# Shaping an antibody interface against SepF

The target is SepF, a bacterial cell division protein, here from Marinitenerispora sediminis; the sequence may cover just one domain. Its site is a mostly helical surface where hydrophobic and charged side chains lie close together.

Target sequence: MSITDAESLNSYHTLSQGDPAIRLTKALRYSPHDYQSAVSEISIRYREGRVISIDLSKMNPHQASRLVDFCSGMAAGSHGWIYRITDHAIIITPQG

Starting antibody Fv: VH: EVQLQQSGAELVKPGASVKLSCKASGYTFNIQYIYWVKQRPGQGPEWIGEILAIYGVTKFNEKFKSKATLTVDKSSSTAYIQLSSLTSEDSAVYYCSSDVPISNGNFVAAYWGQGTTLTVSS VL: DVVMTQTPKFLLVSAGDRVTITCKASQSVGNYIAWYQQKPGQSPKLLIYYASTRHTGVPDRFTGSGYGTDFTFTISAVQAEDLAVYFCQQHFNLPLTFGGGTKLEIK

A model of the two together, with the target as the first chain:
Amino acid sequence: MSITDAESLNSYHTLSQGDPAIRLTKALRYSPHDYQSAVSEISIRYREGRVISIDLSKMNPHQASRLVDFCSGMAAGSHGWIYRITDHAIIITPQG
Amino acid sequence: EVQLQQSGAELVKPGASVKLSCKASGYTFNIQYIYWVKQRPGQGPEWIGEILAIYGVTKFNEKFKSKATLTVDKSSSTAYIQLSSLTSEDSAVYYCSSDVPISNGNFVAAYWGQGTTLTVSS
Amino acid sequence: DVVMTQTPKFLLVSAGDRVTITCKASQSVGNYIAWYQQKPGQSPKLLIYYASTRHTGVPDRFTGSGYGTDFTFTISAVQAEDLAVYFCQQHFNLPLTFGGGTKLEIK
């Protein structure tokens, strides 16, 4: 076992244990253009346990608002978390 | 083919409440928004609010926030609007509508129900 | 709220005439404008979205243009079946808002 491998695994495990700032560095980045395809993609990745950073800037504001509402409902129903970073960005995290 | 079938005309007295229905078919109801529009004769339509079927999340035009309640019965693919404390100003045709993808994932209200006429008479 | 000011309110034209309807938004809505046709006793039908894109099945005599605050809807050669009220609608911000409508009649 190399020191690098042990430190990497331990660092990742430590970093992913409920610290939102550390999970953001591992987040899947996604920049949707439309509500329908975003719901499908986000649902799949969220159920896989992925933290997802969503850039809303390429959506019209109404569809972005609808996507935020969907993500909020999904997080609430699954005991996950949602964070609004800016007017154009949210992060969703599964339970943990 | 998407279809939105609305309940029949209503004649009600001032101060009462009424519940109007909108049954959807021909698309995946759970991930769609159903929204409601009020249209009085000689006036432009007014957007009342919308509901996301799967989670029941609602957004309202502030003008209607105390007047209207939106709900969904997912098992019957039916959306509802309840209008309370009715006055003659509530007499209108009420439409339900659904946005569906058109092309390149754009959402526009492409499907409208046939409308429900509400008459509030003293 | 974005106020949509639609003009004219009424048009009386002959078959074959060119019709132009305008909508002005009180603030920029980019190209997030839709146009609807509402025939007597019917619900609105979508004609144009994204300011200029025709919805599936809409005849090419119906066109739209504009960006930002000023939008134009045109019927290049009006037919008798085009008798209706026409509305613009912005779908940029909540609440969604509509123009007051243009009643088109054919003499």

All structures and binding outcomes here are computed, not measured. Numbering runs sequentially along each chain, without an antibody scheme. Binder residues are labelled heavy or light, and unlabelled residues belong to the target. Each trial mutates the working design, meaning the best so far.

## The heavy-chain loops around target Y35 and F70

Trial 1 makes heavy N30V, and predicted affinity decreases relative to the starting design. This CDR-H1 asparagine has no stable contact with the target, and the valine variant cannot be placed reliably, so the contacts do not explain the loss.

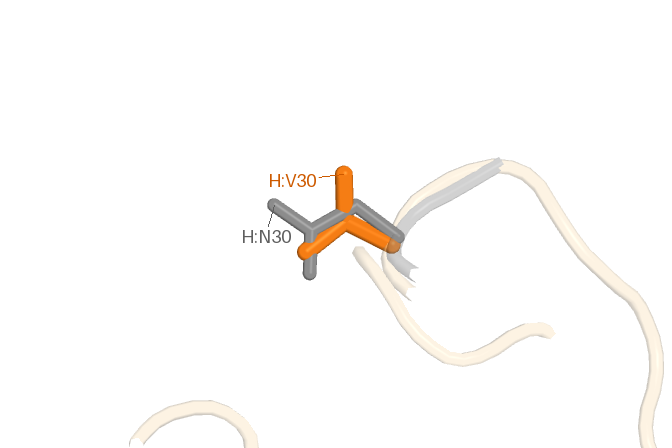
Heavy N30V, with no target residue near enough to draw; close-ups show old side chains in gray, new ones in orange and target residues in blue. These views use one predicted model apiece and draw its polar contacts as dashes; some don't hold up in repeat predictions, and the text doesn't count them.

In trial 2, heavy Y55L + heavy D99V + heavy F107R, predicted engagement of the target wanes. Originally, heavy Y55 rests against F70, G73 and M74, heavy D99 forms a salt bridge with R66, and heavy F107 meets Y35 and Q63. The variant has no dependable binding geometry. Losing either ring or the charge pair could be responsible.

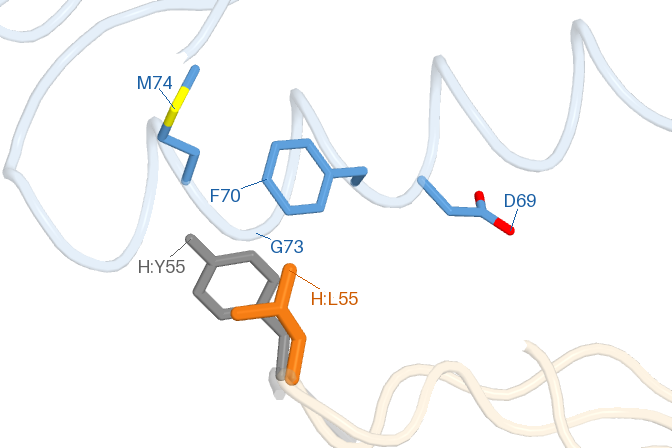
Heavy Y55L, overlaid on the earlier pose, with target D69, F70, G73 and M74.

Trial 3, heavy Y55L + heavy G105A, is a predicted regression from the working design. Leucine remains hydrophobic but lacks the broad ring that covers the F70 patch, while alanine adds a methyl group where CDR-H3 grazes D34, Y35 and Q63. The resulting complex is uncertain, and either change may contribute.

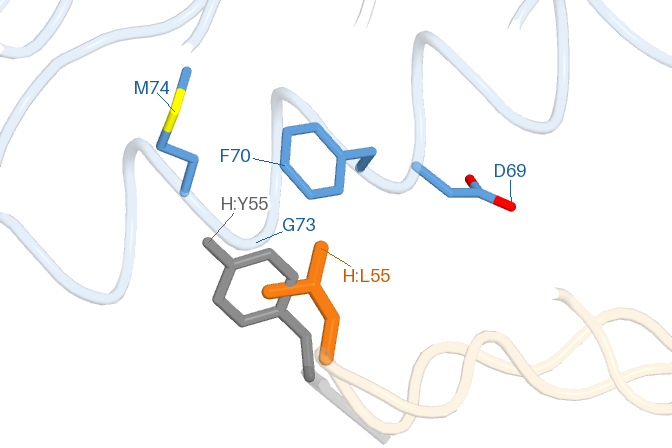
Heavy Y55L, superimposed on the earlier pose, beside target D69, F70, G73 and M74.

Trial 4 combines heavy Y33W + heavy Y55N + light N93W, and computed affinity falls. Heavy Y33 normally lies against Y35 and R66 and hydrogen-bonds to the R66 backbone. Tryptophan lacks its hydroxyl, asparagine makes heavy position 55 small and polar, and light W93 adds bulk near P61. Without a trustworthy pose, these remain possible causes only.

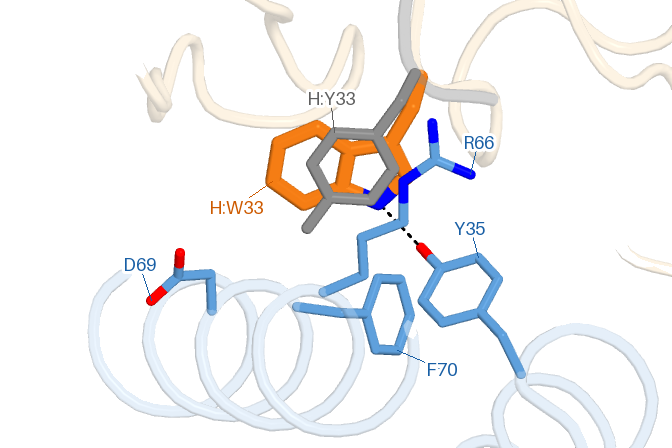
Heavy Y33W with target Y35, R66, D69 and F70.

With heavy G105L in trial 5, modelled engagement weakens. The glycine only brushes D34, Y35 and Q63, yet the leucine variant finds no convincing placement. CDR-H3 may need glycine's small size or backbone freedom here. The starting sequence remains the working design.

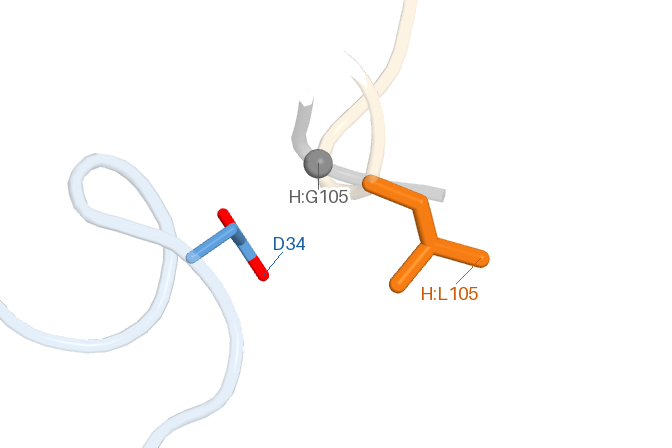
Heavy G105L beside target D34.

Trial 6, heavy I31G + heavy V57I, is a large predicted improvement, and both mutations enter the working design. Heavy position 31 keeps its hydrogen bond to Y35, which uses the binder's backbone and so needs no side chain. Heavy I57 sits against D69 as valine does, and light F92 gains contact with N60. Glycine may let CDR-H1 settle, or isoleucine may fill space better; the trial cannot separate them.

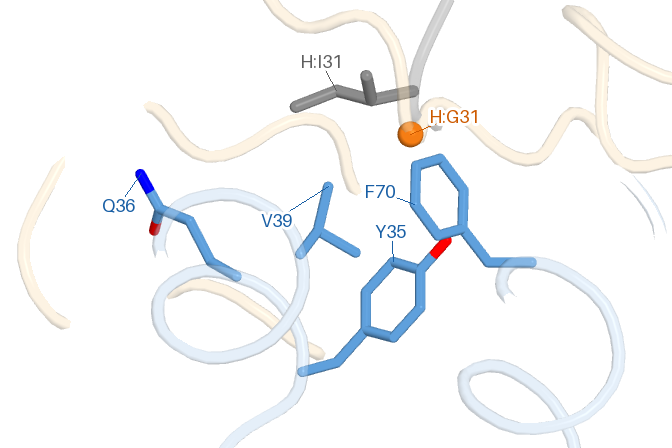
Heavy I31G with target Y35, Q36, V39 and F70.

Trial 7 introduces heavy Y55A + heavy F107N, and predicted affinity drops far below that of the working design. One ring covers F70, G73 and M74, and the other now lies against Y35 and Q36. Their smaller replacements give no reliable complex, plausibly because they bury much less hydrophobic surface.

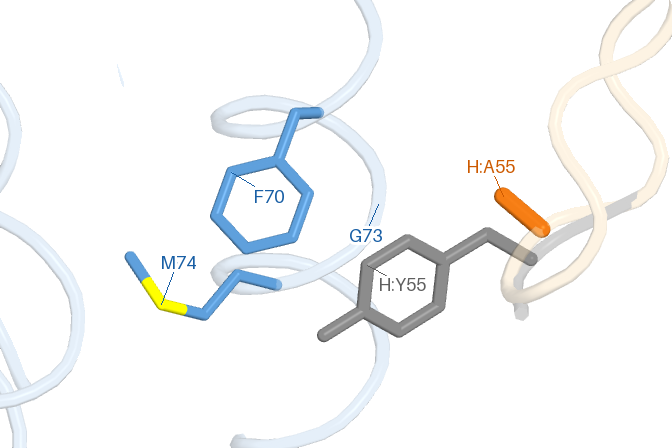
Heavy Y55A with target F70, G73 and M74.

## Around target R66 and H62

In trial 8, heavy E50M + heavy D99A, computed engagement wanes sharply. Both acids form salt bridges with R66, and heavy E50 in CDR-H2 also hydrogen-bonds to H62. The variant's placement is unresolved. Neutral replacements would probably leave the arginine without a countercharge, which is costly when binding removes its surrounding water.

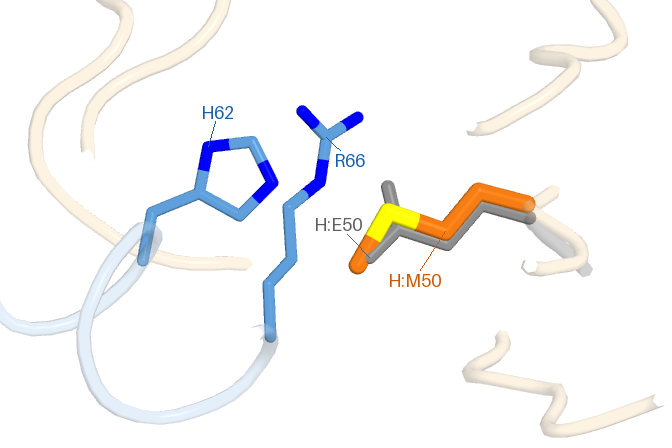
Heavy E50M, overlaid on the earlier pose, with target H62 and R66.

Trial 9, heavy G31W + heavy Y55F, is a large predicted regression. Tryptophan adds great bulk where the binder's backbone bonds to Y35, while phenylalanine keeps the ring facing F70 but drops its hydroxyl. No credible pose emerges. Crowding in CDR-H1 is a reasonable guess, although the hydroxyl may matter too.

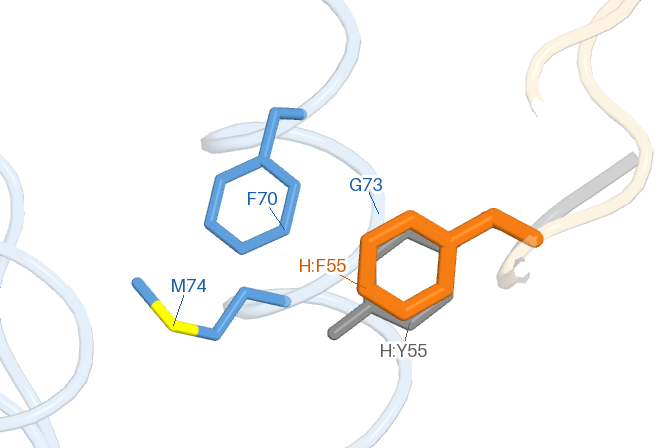
Heavy Y55F with target F70, G73 and M74.

Trial 10 makes light N93S + light L96G, and predicted affinity roughly matches that of the working design, which is kept. Serine skims P61 and H62 just as asparagine does. Glycine gives up the leucine's contact with H62, while heavy E50 comes to rest against that histidine and heavy I54 loses F70. This part of CDR-L3 seems tolerant, perhaps because nearby packing compensates.

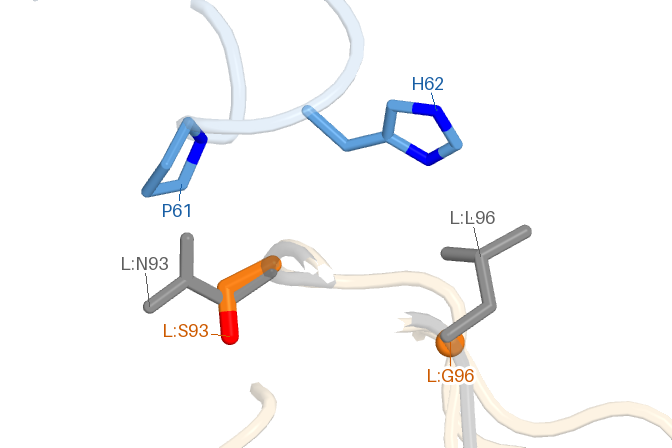
Light N93S + light L96G with target P61 and H62.

With heavy D99G in trial 11, modelled engagement weakens. This position's salt bridge to R66 disappears, and glycine makes no lasting contact in its place. Heavy F107 trades Q36 for R66, and heavy E50 loses its hydrogen bond to H62. An aromatic neighbour apparently cannot replace a negative charge beside the arginine.

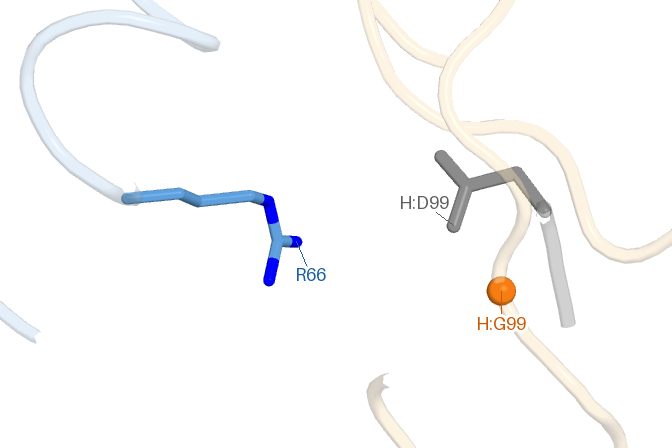
Heavy D99G beside target R66.

Trial 12, heavy E50K, is a predicted step back from the working design. Lysine replaces the bonds to H62 and R66 with a positive charge close to the arginine, and the binder shifts. Heavy Y33 loses its hold on Y35 and the R66 backbone, bonding to D69 instead, while the heavy G105 backbone bonds to Q63. Repulsion probably drives this rearrangement.

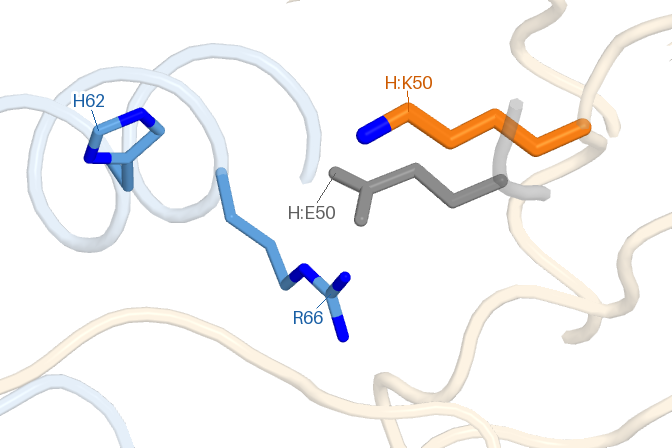
Heavy E50K with target H62 and R66.

Trial 13 introduces light L94M, and predicted affinity increases, so the mutation joins the working design. Both side chains lie against H62, and the contacts alone do not explain the gain. Methionine is unbranched and flexible, with a polarizable sulfur, and may fit the histidine ring more closely.

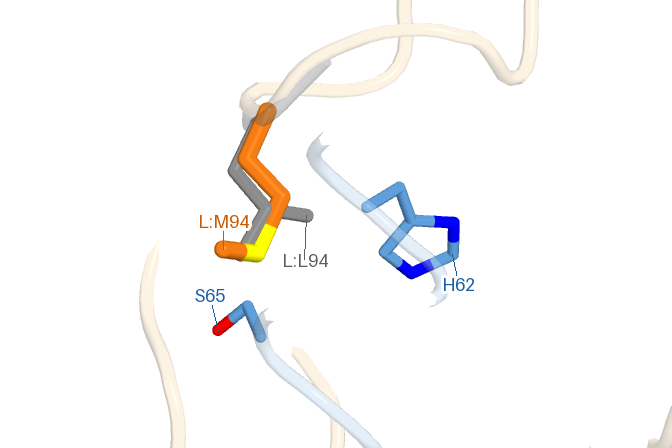
Light L94M with target H62 and S65.

Trial 14 repeats heavy D99G on this new background, and computed engagement falls steeply. The acid that pairs with R66 is again removed, and this time the complex cannot be modelled with confidence. The penalty differs between backgrounds, but both single-mutation trials support keeping the aspartate.

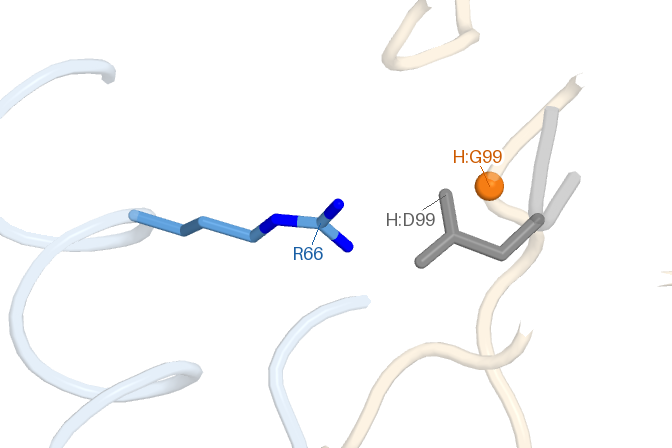
Heavy D99G, overlaid on the earlier pose, beside target R66.

## The CDR-L3 and CDR-H1 edges

Trial 15, light N93K, is a predicted regression. Lysine settles against P61, where asparagine only grazes P61 and H62. On the other chain, however, heavy F29 loses its contacts with Y35, Q36 and V39. That loss may outweigh the local gain, which is a reason to inspect the whole interface after any mutation.

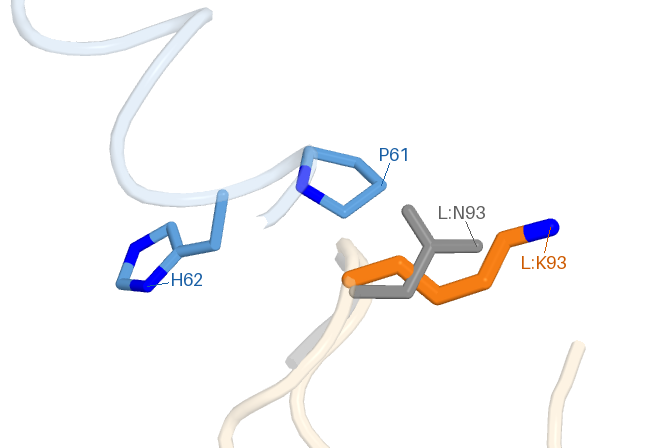
Light N93K with target P61 and H62.

Trial 16 combines heavy N30V + light F92Y + light N93K, and predicted affinity is about level with the working design, which stays unchanged. Heavy V30 makes fuller contact with F70 than asparagine does, and light K93 again meets P61. Light Y92 preserves the phenylalanine's contacts with N60 and P61 and its backbone hydrogen bond with H62. Together, the valine and tyrosine appear to offset the lysine's cost.

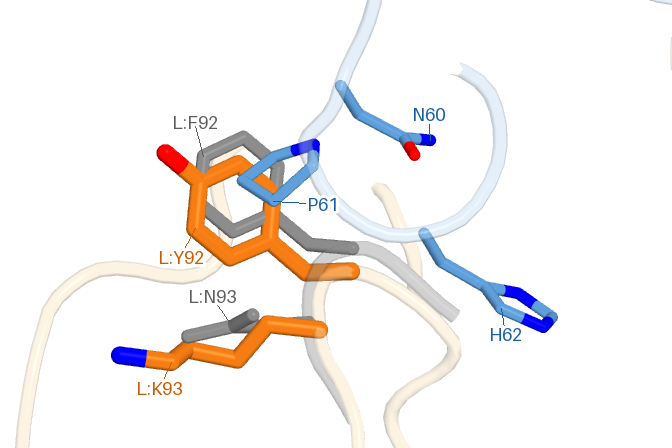
Light F92Y + light N93K with target N60, P61 and H62.

With heavy G31M in trial 17, modelled engagement wanes. Methionine keeps the backbone bond to Y35 and reaches V39 and F70, and new hydrogen bonds form elsewhere to Q36, S65 and the M74 backbone. Yet heavy F29 again loses Y35, Q36 and V39. A side chain at heavy position 31 may compete with that ring for space, consistent with the poorer predictions for designs carrying isoleucine or tryptophan there.

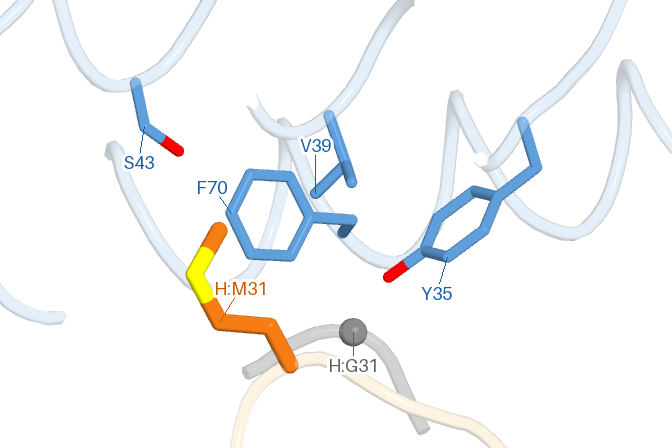
Heavy G31M with target Y35, V39, S43 and F70.

Trial 18, heavy N30V + heavy Y35N + light N93K, is a predicted improvement, and all three mutations are kept. Heavy V30 turns a glancing contact with F70 into hydrophobic packing, and light K93 lies against P61. Heavy position 35 only brushes R66 as either residue. Heavy N30V and light N93K each fare worse alone, the former on the starting background, so their value seems to depend on context. Heavy Y35N is never isolated, and the credit belongs to the combination.

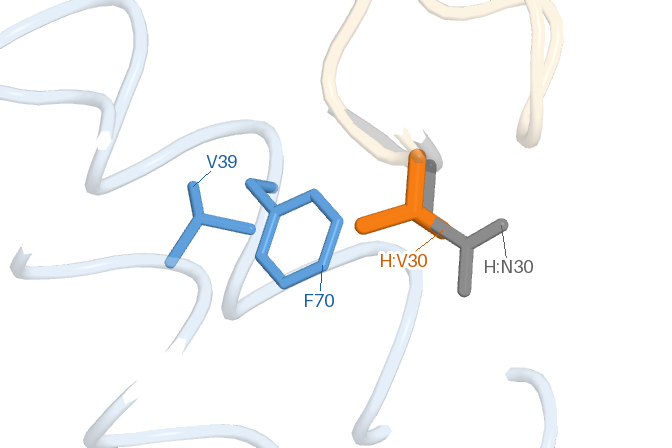
Heavy N30V with target V39 and F70.

## The whole interface

The best design overall carries heavy N30V + heavy I31G + heavy Y35N + heavy V57I + light N93K + light L94M. It is predicted to bind far better than the start, and its interface is modelled with confidence.

Final sequence: VH: EVQLQQSGAELVKPGASVKLSCKASGYTFVGQYINWVKQRPGQGPEWIGEILAIYGITKFNEKFKSKATLTVDKSSSTAYIQLSSLTSEDSAVYYCSSDVPISNGNFVAAYWGQGTTLTVSS VL: DVVMTQTPKFLLVSAGDRVTITCKASQSVGNYIAWYQQKPGQSPKLLIYYASTRHTGVPDRFTGSGYGTDFTFTISAVQAEDLAVYFCQQHFKMPLTFGGGTKLEIK

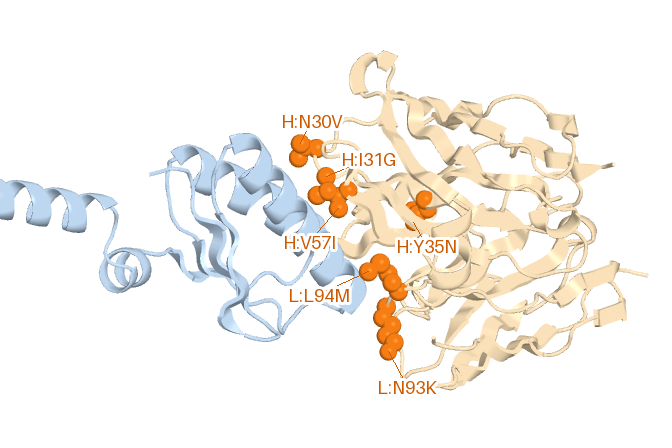
The final complex, with the target in pale blue, the binder in pale orange and side chains that differ from the start as orange spheres.

The predictions favor acids at heavy E50 and heavy D99 to pair with R66, with heavy K59 opposite D69. Around this charged centre they favor aromatic and hydrophobic cover: heavy F29, heavy Y33 and heavy F107 against Y35, and heavy V30, heavy L52, heavy I54 and heavy Y55 against F70. Every replacement of heavy Y55 fares worse, though always alongside other mutations. In CDR-L3, the preferred arrangement has an aromatic ring at light position 92 beside P61 and methionine at light position 94 against H62.

The predictions also favor glycine at heavy positions 31 and 105, where the loops approach the target. They argue against adding bulk there, removing or reversing the charges beside R66, and gaining a local contact at the expense of heavy F29.